# Designing a minibinder against Rho family GTPase 2

Our target is Rho family GTPase 2, from jawed vertebrates.

Target sequence: MDSLGSRCKIVVVGDTQCGKTALLHVFAKDCFPESYLPTVFENYTASFEIDKHRIELNMWDTSGSSYYDNVRPLAYTDSDAVLICFDISRPETLDSVIKKWQGETQEFCPQAKVVLVGCKLDMRTDVNTLRELSKQRLIPVTHEQGSAIARQIGAVAYVECTSKVSENSVRDVFHITTLASVRQPNKPQLKRSSSRKGLKRGSQLPLQPLQSRTEQTDQAPAMRKDRAKSCVLM

Starting binder: DEIKKELKELIKELLDLFNKSTNNSNMYDYAEEVLEEKLKEGDYDIVIEILKILIMQLGSSGAEKLKEKIEKFLE

Backbone model:
């Protein structure tokens, strides 16, 4: 089968219409979906090469509707990572991460790595979005808010993306997630030597003007002065 | 009634395959319990979605034939 034998199952959860399906379509199908929204549950496959090792990704889209609360837990079966997604343009979807998705993930997939994903990043500066939110005395979710929630829920990373504008931001989500999933703290492997050579600094955190470092979001945004990487177009 | 019986047979077949494919007995127990509950409640749309998820988890050609049976059943 796969000469390296590595496989990674990723399940994607979050409120309805927060961007889960678009994220998967862009990554797996190389196109942004226009009119047909996702079915209730679907899987996608892709190959990914990290440090000369080929990893087969199995990625599951899920329905965020409470109607499927009894069904969705089965999608967590044997998952290595969970992407908990929210919509940057809808702050209530970030609240749902705390109120619903963290608990569900912990209950049904406690061993999985969790990555918090802020979708629809392009909407943070969209004039119509800002206008609509201001009517409710709200603003789009800030990077600081997302990063704080990621720490609170024990996510190994917080990543922002815009499936509509930047395929690279989508690839970064899956790259960071896959790296986090394949790093196992478990059994010492005889004759394994250097391990973390494939973690590309520049492709990880979405602190756009801050240069990439894998995860330095718990400190106030201490400016990393190397390169900006995430392709955030707003 | 006839629809219920046919669905119960599909469920049994699929659960047997799922049980062989995973070492996660908690998930097998969850699937069995929730399928039984939803069958009793008559929530066939939910039952079918559960079956589709189990099929997706199996990923085998045997499961594909079961998927075809289930999709026809939904018609």
């Amino acid at each position: 089968m796969d000469s390296l034998g590595s496989r990674c199952k990723i399940v994607v959860v979050g409120d309805t219409q927060c961007g889960k399906t678009a994220l998967l379509h862009v990554f797996a199908k190389d196109c942004f979906p226009e009119s047909y929204l996702p079915t209730v549950f679907e899987n996608y496959t892709a190959s990914f090469e990290i440090d000369k090792h080929r990893i087969e990704l199995n990625m599951w889209d899920t329905s965020g509707s409470s109607y499927y609360d009894n069904v969705r837990p089965l999608a967590y079966t044997d998952s290595d990572a969970v992407l908990i997604c929210f919509d940057i343009s809808r702050p209530e979807t970030l609240d749902s991460v705390i109120k619903k998705w963290q608990g569900e993930t912990q209950e049904f997939c406690p061993q999985a790595k969790v990555v918090l994903v802020g979708c629809k990043l392009d909407m943070r500066t969209d004039v119509n979005t800002l206008r609509e939110l201001s009517k409710q005395r709200l603003i789009p979710v800030t990077h600081e808010q997302g990063s704080a929630i990621a720490r609170q829920i024990g996510a190994v990373a917080y990543v922002e993306c815009t499936s509509k504008v930047s395929e690279n931001s989508v690839r970064d989500v899956f790259h960071i997630t896959t790296l986090a999933s394949v790093r196992q703290p478990n059994k010492p492997q005889l004759k394994r030597s250097s391990s973390r050579k494939g973690l590309k600094r520049g492709s990880q955190l979405p602190l756009q003007p801050l240069q990439s470092r894998t995860e330095q979001t718990d400190q106030a945004p201490a400016m990393r002065k190397d390169r900006a990487k995430s392709c955030v177009l707003m | 009634d006839e629809i219920k019986k046919e669905l119960k047979e599909l469920i049994k077949e699929l659960l047997d395959l799922f049980n062989k494919s995973t070492n996660n007995s908690n998930m097998y127990d969850y699937a069995e319990e929730v399928l039984e509950e939803k069958l009793k409640e008559g929530d066939y749309d939910i039952v079918i979605e559960i079956l589709k998820i189990l099929i997706m988890q199996l990923g085998s050609s045997g499961a594909e034939k079961l998927k075809e049976k289930i999709e026809k059943f939904l018609e």

Every structure and outcome here is a model's prediction, and none has been checked by experiment.

## Design 1: Y30W, A31P, E49M

The starting binder is our baseline. On its second helix, Y30 hydrogen-bonds to the target's N70 backbone and packs against P73, L74 and F108, while A31 touches target L74. On helix 3, E49 meets target V40 and Y68.

Predicted binding is greatly reduced. M49 adds contacts, but W30 loses both the hydrogen bond and target F108, and proline probably strains the helix. We keep the baseline.

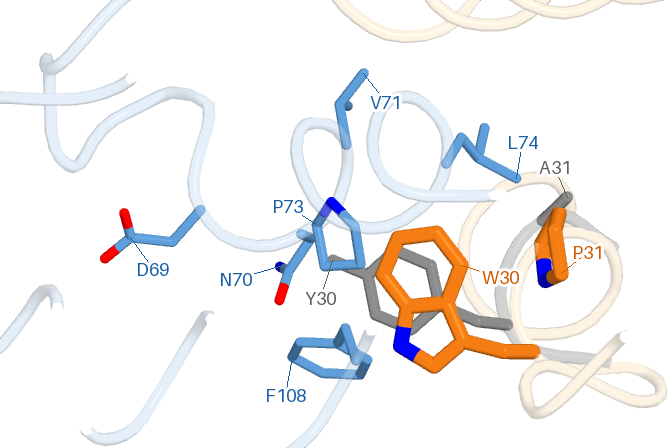
Y30W and A31P near target N70, P73, L74 and F108, with old side chains gray, new ones orange and target residues blue. These views use one predicted model apiece and draw its polar contacts as dashes; the text follows the consensus of the predictions, so the two can differ.

## Design 2: N26F, I46K

N26, on helix 2, has no stable partner. I46, on helix 3, lies against target Y67, Y68 and V71.

Predicted binding is improved, and both substitutions enter the baseline. F26 reaches target F108, while K46 gives up target Y68 but hydrogen-bonds to the Y67 backbone. Either the aromatic pairing or the new bond could be responsible.

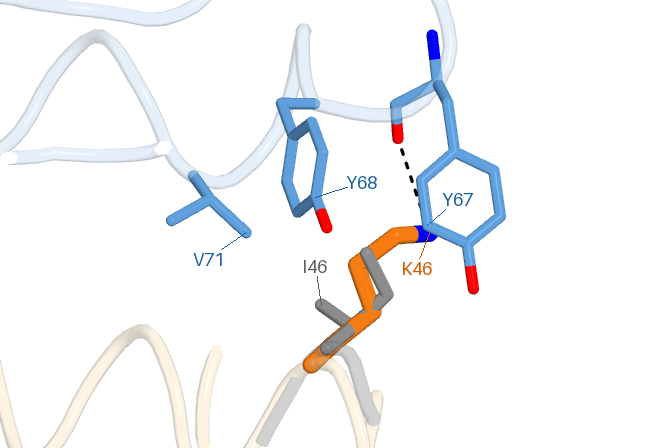
I46K beside target Y67, Y68 and V71.

## Design 3: T22S, M27E, A31E

The binder's loop residue T22 hydrogen-bonds to target D78. M27 rests on target L74 and T77, and A31 also meets that leucine.

Here predicted binding is sharply reduced, and the model cannot place the binder reliably. Burying two carboxylates against a leucine would be costly, which may explain it.

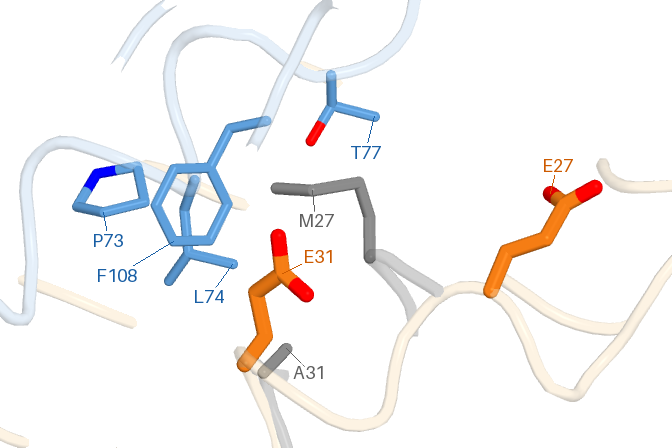
M27E and A31E, overlaid on the earlier pose near target L74 and T77.

## Design 4: N24D, E49N

Loop residue N24 only grazes target D78, and E49 sits against target V40 and Y68.

Predicted binding is essentially unchanged, so the baseline stands. D24 forms a salt bridge with target R192 but lies near the like-charged D78, and those effects may cancel. N49 trades target V40 for F41.

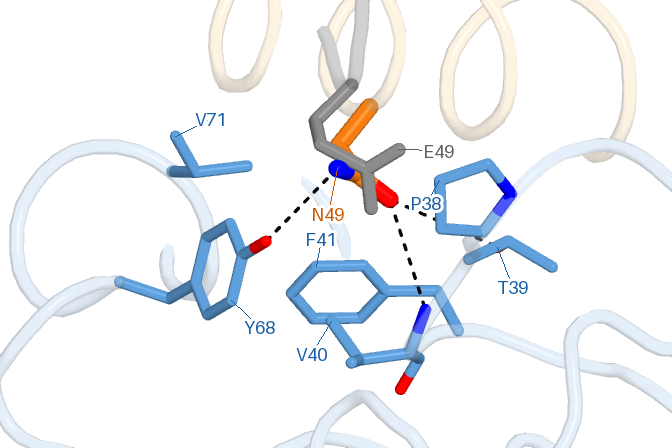
E49N near target V40, F41 and Y68.

## Design 5: Y30W, E49F

Now we enlarge Y30, with its bond to target N70 and its packing on P73, L74 and F108, along with E49, beside target V40 and Y68.

The result is greatly reduced predicted binding, with no dependable placement. Tryptophan at 30 has now accompanied two large losses and may fit poorly, though both designs also made position 49 hydrophobic.

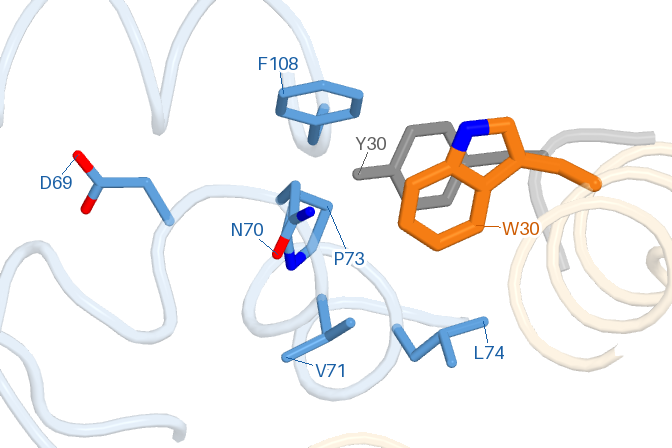
Y30W near target N70, P73, L74 and F108.

## Design 6: S25E, K46L, I50A

S25, on helix 2, has no regular contact. K46 touches target Y67 and V71, and I50, a turn further along helix 3, touches target V71 and L74.

Predicted binding is improved, giving us a new baseline. E25 hydrogen-bonds to the backbone of target R192 and S193, L46 regains target Y68, and A50 keeps V71. Binder I53 and L54 pick up target A75 and L74 respectively, so perhaps the small alanine lets the helix settle closer.

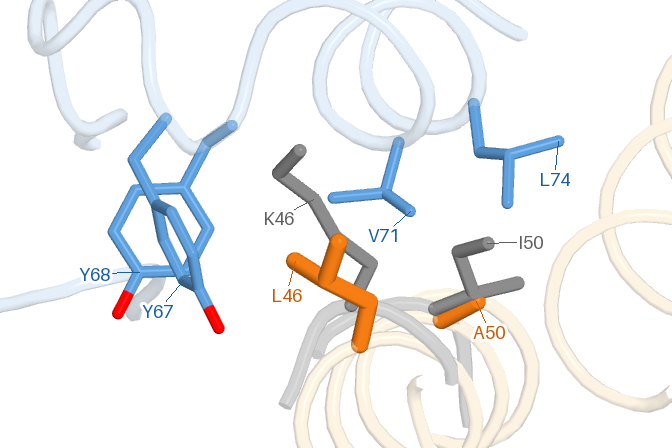
K46L and I50A beside target Y67, Y68, V71 and L74.

## Design 7: N23K, F26K, D45E

Binder N23 brushes target R192, F26 packs against target F108, and D45 just reaches target Y67.

We see no real change in predicted binding and keep the baseline. K23 finds no partner, but K26 hydrogen-bonds to the target's E107 backbone and E45 to Y67. These bonds may offset the lost aromatic contact.

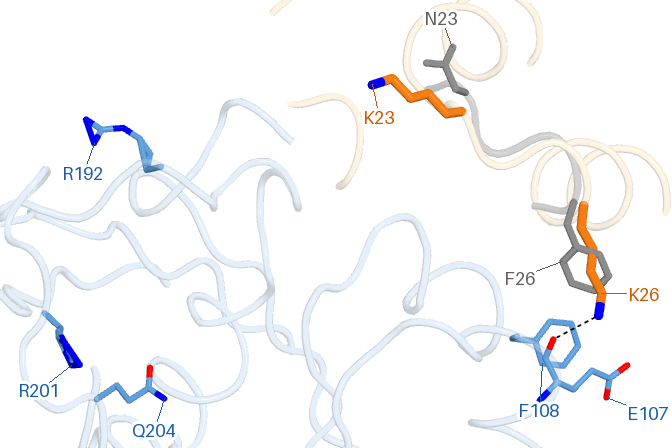
F26K and N23K near target E107, F108 and R192.

## Design 8: F26L, D29P, Y30R

All three lie on helix 2. F26 and Y30 share target F108, Y30 also holds target N70, P73 and L74, and D29 has no partner.

Predicted binding is heavily reduced. Neither P29 nor R30 engages the target, L26 only grazes target T77, and the binder shifts, breaking the bond from T22 to target D78. Losing the tyrosine and putting proline in a helix are both plausible causes.

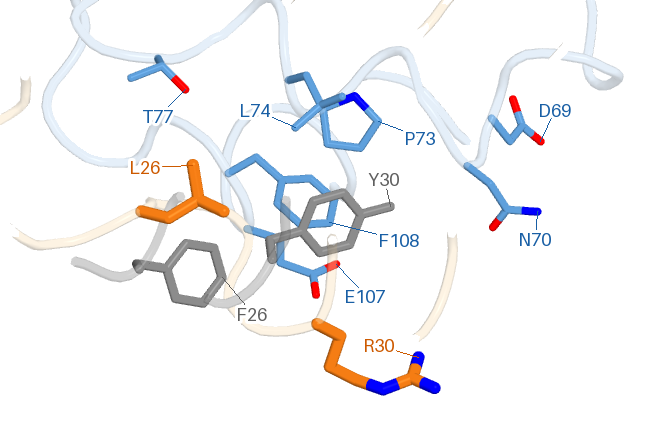
Y30R and F26L near target N70, P73, L74, T77 and F108.

## Design 9: N23D, A31V, E49D

N23 and A31 lightly touch target R192 and L74, respectively. E49 now rests on target V40, F41 and Y68.

This combination leaves predicted binding greatly reduced. D23 has no partner, D49 hydrogen-bonds to target Y68 but loses F41, and V31 presses on target L74. The binder moves, and its F18, T22 and F26 lose contacts, possibly because valine needs more room than alanine.

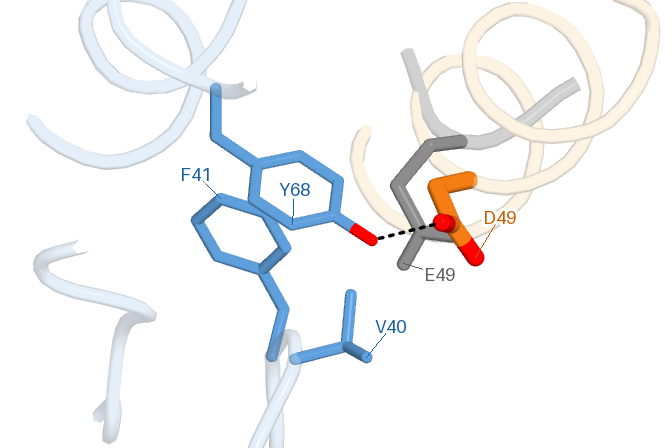
E49D beside target V40, F41 and Y68.

## Design 10: L14V, K52I, E71M

These sit on helices 1, 3 and 4, and none of the old residues contacts the target consistently.

Predicted binding is improved, and we carry all three forward. V14 stays out of the interface, but I52 packs on target L37 and T39, and M71 on target Y36 and L37. E49 also gains a hydrogen bond to target T39. Replacing two charges with nonpolar side chains probably helps cover this hydrophobic stretch of loop.

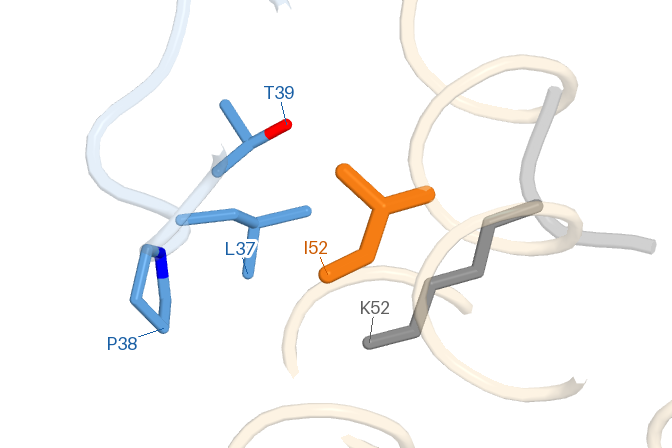
K52I beside target L37, P38 and T39.

## Design 11: Y30N, L46Q

Y30 still spans target N70, P73, L74 and F108, while L46 covers target Y67, Y68 and V71.

Predicted binding is strongly reduced. N30 loses all those contacts and the binder shifts. Q46 behaves much like the earlier, tolerated lysine, bonding to the target's Y67 backbone, so the missing tyrosine is the likelier cause.

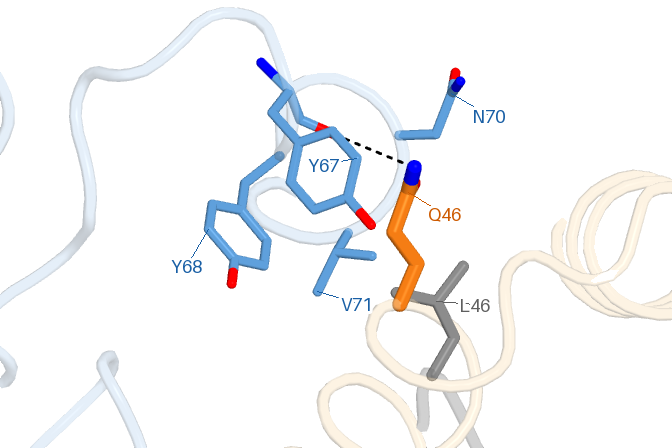
L46Q near target Y67, Y68 and V71.

## Design 12: F26K, E49Q

F26 lies against target F108 and K191. E49 hydrogen-bonds to target T39 and packs on F41 and Y68.

The baseline stays, as predicted binding is about the same. K26 again finds the target's E107 backbone. Q49 leaves the aromatic rings but bonds to target T39 and the P38 backbone, suggesting that its charge is dispensable.

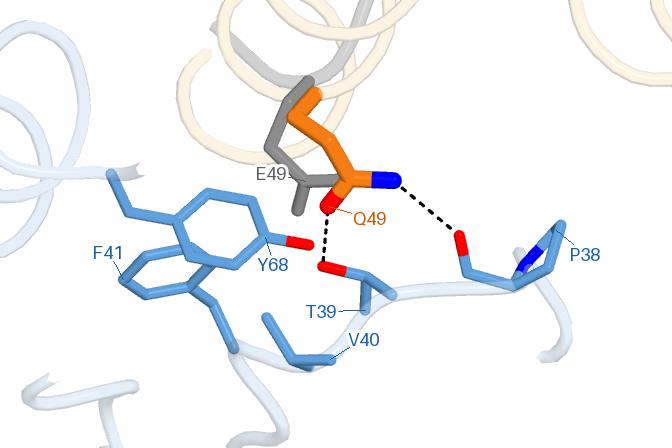
E49Q near target P38, T39, F41 and Y68.

## Design 13: E33Q, L46I, K67A

E33, on helix 2, has no partner. L46 covers target Y67, Y68 and V71, and the binder's K67, on helix 4, touches target Y36 and L37.

Predicted binding is effectively unchanged, and nothing is adopted. Q33 remains free, I46 keeps both tyrosines, and A67 keeps target L37. Enough nonpolar packing apparently survives.

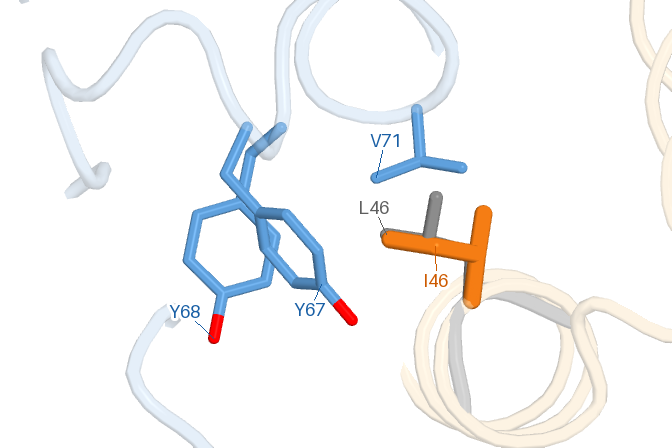
L46I beside target Y67, Y68 and V71.

## Design 14: D16E, E33K, E49Q

D16, on helix 1, and E33 make no lasting contact, while E49 meets target T39, F41 and Y68.

Predicted binding holds steady, as does the baseline. E16 and K33 stay uninvolved, and Q49 repeats its bonds to target P38 and T39. Even a charge reversal seems tolerable away from the interface.

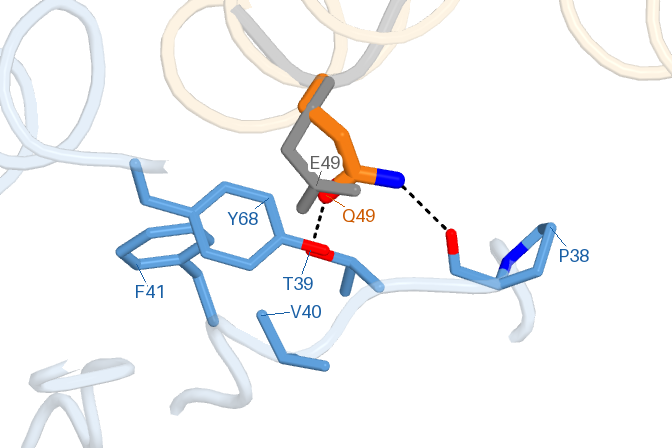
E49Q with target P38, T39, F41 and Y68.

## Design 15: V34I, I53V

V34, on helix 2, touches target N70. I53, on helix 3, sits among target F41, W60, V71, L74 and A75.

With predicted binding practically unchanged, we keep the baseline. I34 retains target N70, and V53 loses only V71. Both remain branched and hydrophobic, which probably preserves the fit.

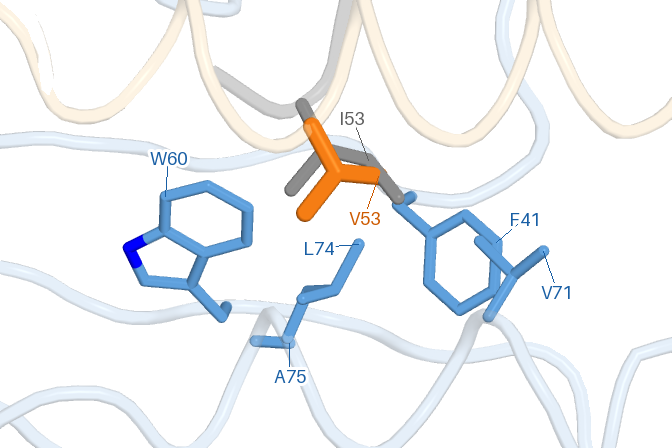
I53V among target F41, W60, V71, L74 and A75.

## Design 16: A31F, L74W

A31 skims target L74. The binder's own L74, on helix 4, packs against target P38.

Predicted binding is greatly reduced. F31 contacts target P73 and L74, and W74 moves to target L37. But the binder shifts: T22 loses target D78, and Y30 loses target L74. The phenylalanine may wedge helix 2 away, although the tryptophan could contribute.

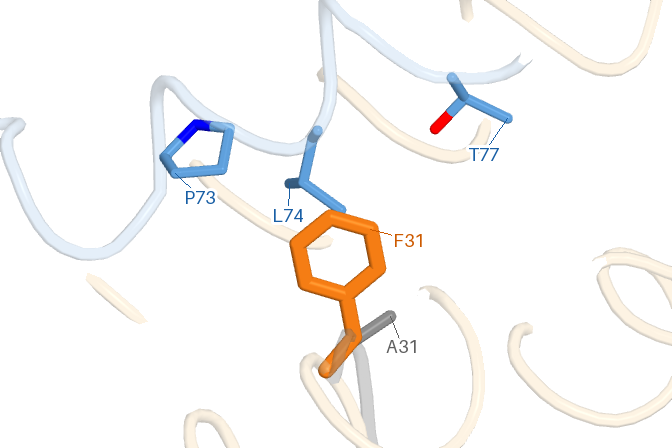
A31F near target P73, L74 and T77.

## Design 17: F18V, Y30H, E33Q

F18, on helix 1, rests on target T77. Y30 holds target N70, P73, L74 and F108, and E33 is free.

Predicted binding is reduced. H30 keeps the tyrosine's contacts and Q33 makes none, but V18 falls short of target T77, and the shifted binder loses its T22 bond. The smaller ring at 30 or the missing one at 18 could account for this.

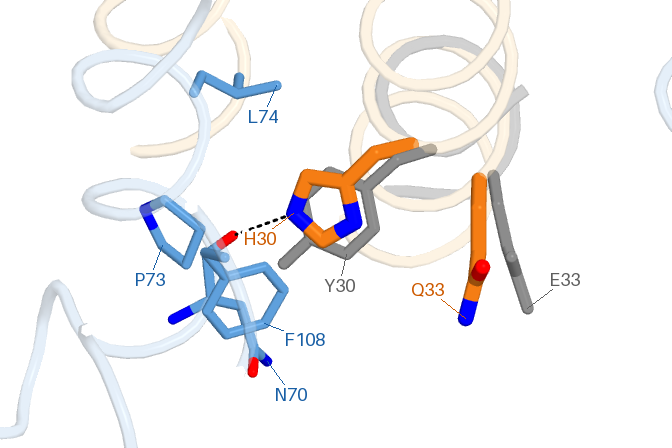
Y30H and E33Q, with target N70, P73, L74 and F108.

## Design 18: F26Y, D29W, E64N

F26 packs on target F108 and K191, D29 has no partner, and E64, on helix 4, grazes target Y36.

Predicted binding is roughly unchanged despite a shift in pose, so the baseline remains. Y26 keeps target F108 and hydrogen-bonds to E107, perhaps offsetting binder N24's lost bond to target D78. Neither W29 nor N64 finds a steady contact.

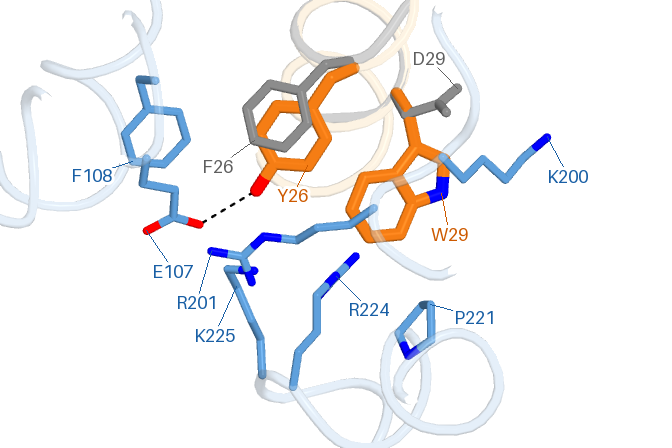
F26Y and D29W, with target residues including E107 and F108.

## What this target wants

Our best binder is design 10, which carries L14V, S25E, N26F, I46L, I50A, K52I and E71M. Its predicted binding is greatly improved over the start, and its interface is modelled with confidence.

Final binder: DEIKKELKELIKEVLDLFNKSTNNEFMYDYAEEVLEEKLKEGDYDLVIEALIILIMQLGSSGAEKLKEKIMKFLE

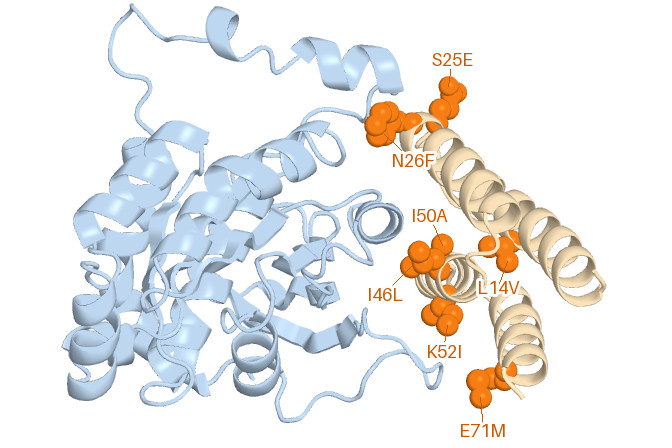
The final complex, with the target pale blue, the binder pale orange and side chains that differ from the start as orange spheres.

The predictions favor nonpolar coverage of the target's V71, P73 and L74, extending to F41, W60 and the loop around L37. On binder helix 2, that means tyrosine at 30, methionine at 27 and a small alanine at 31. Every design that altered 30 or 31 fared worse, though always with other substitutions alongside. Position 26 accepts phenylalanine, tyrosine or lysine.

On helix 3, they favor leucine or isoleucine at 46, alanine at 50 and a branched hydrophobic residue at 53, with M56 and Q57 against target W60. Glutamate or glutamine at 49 can hydrogen-bond to target T39. Nonpolar side chains at binder 52 and 71 cover target L37.

At the edge, the predictions favor keeping binder F18 on target T77 and the bond from T22 to target D78. They argue against proline in helix 2, acids facing target L74, and bulk at 31, where extra contacts can come at the cost of the whole pose.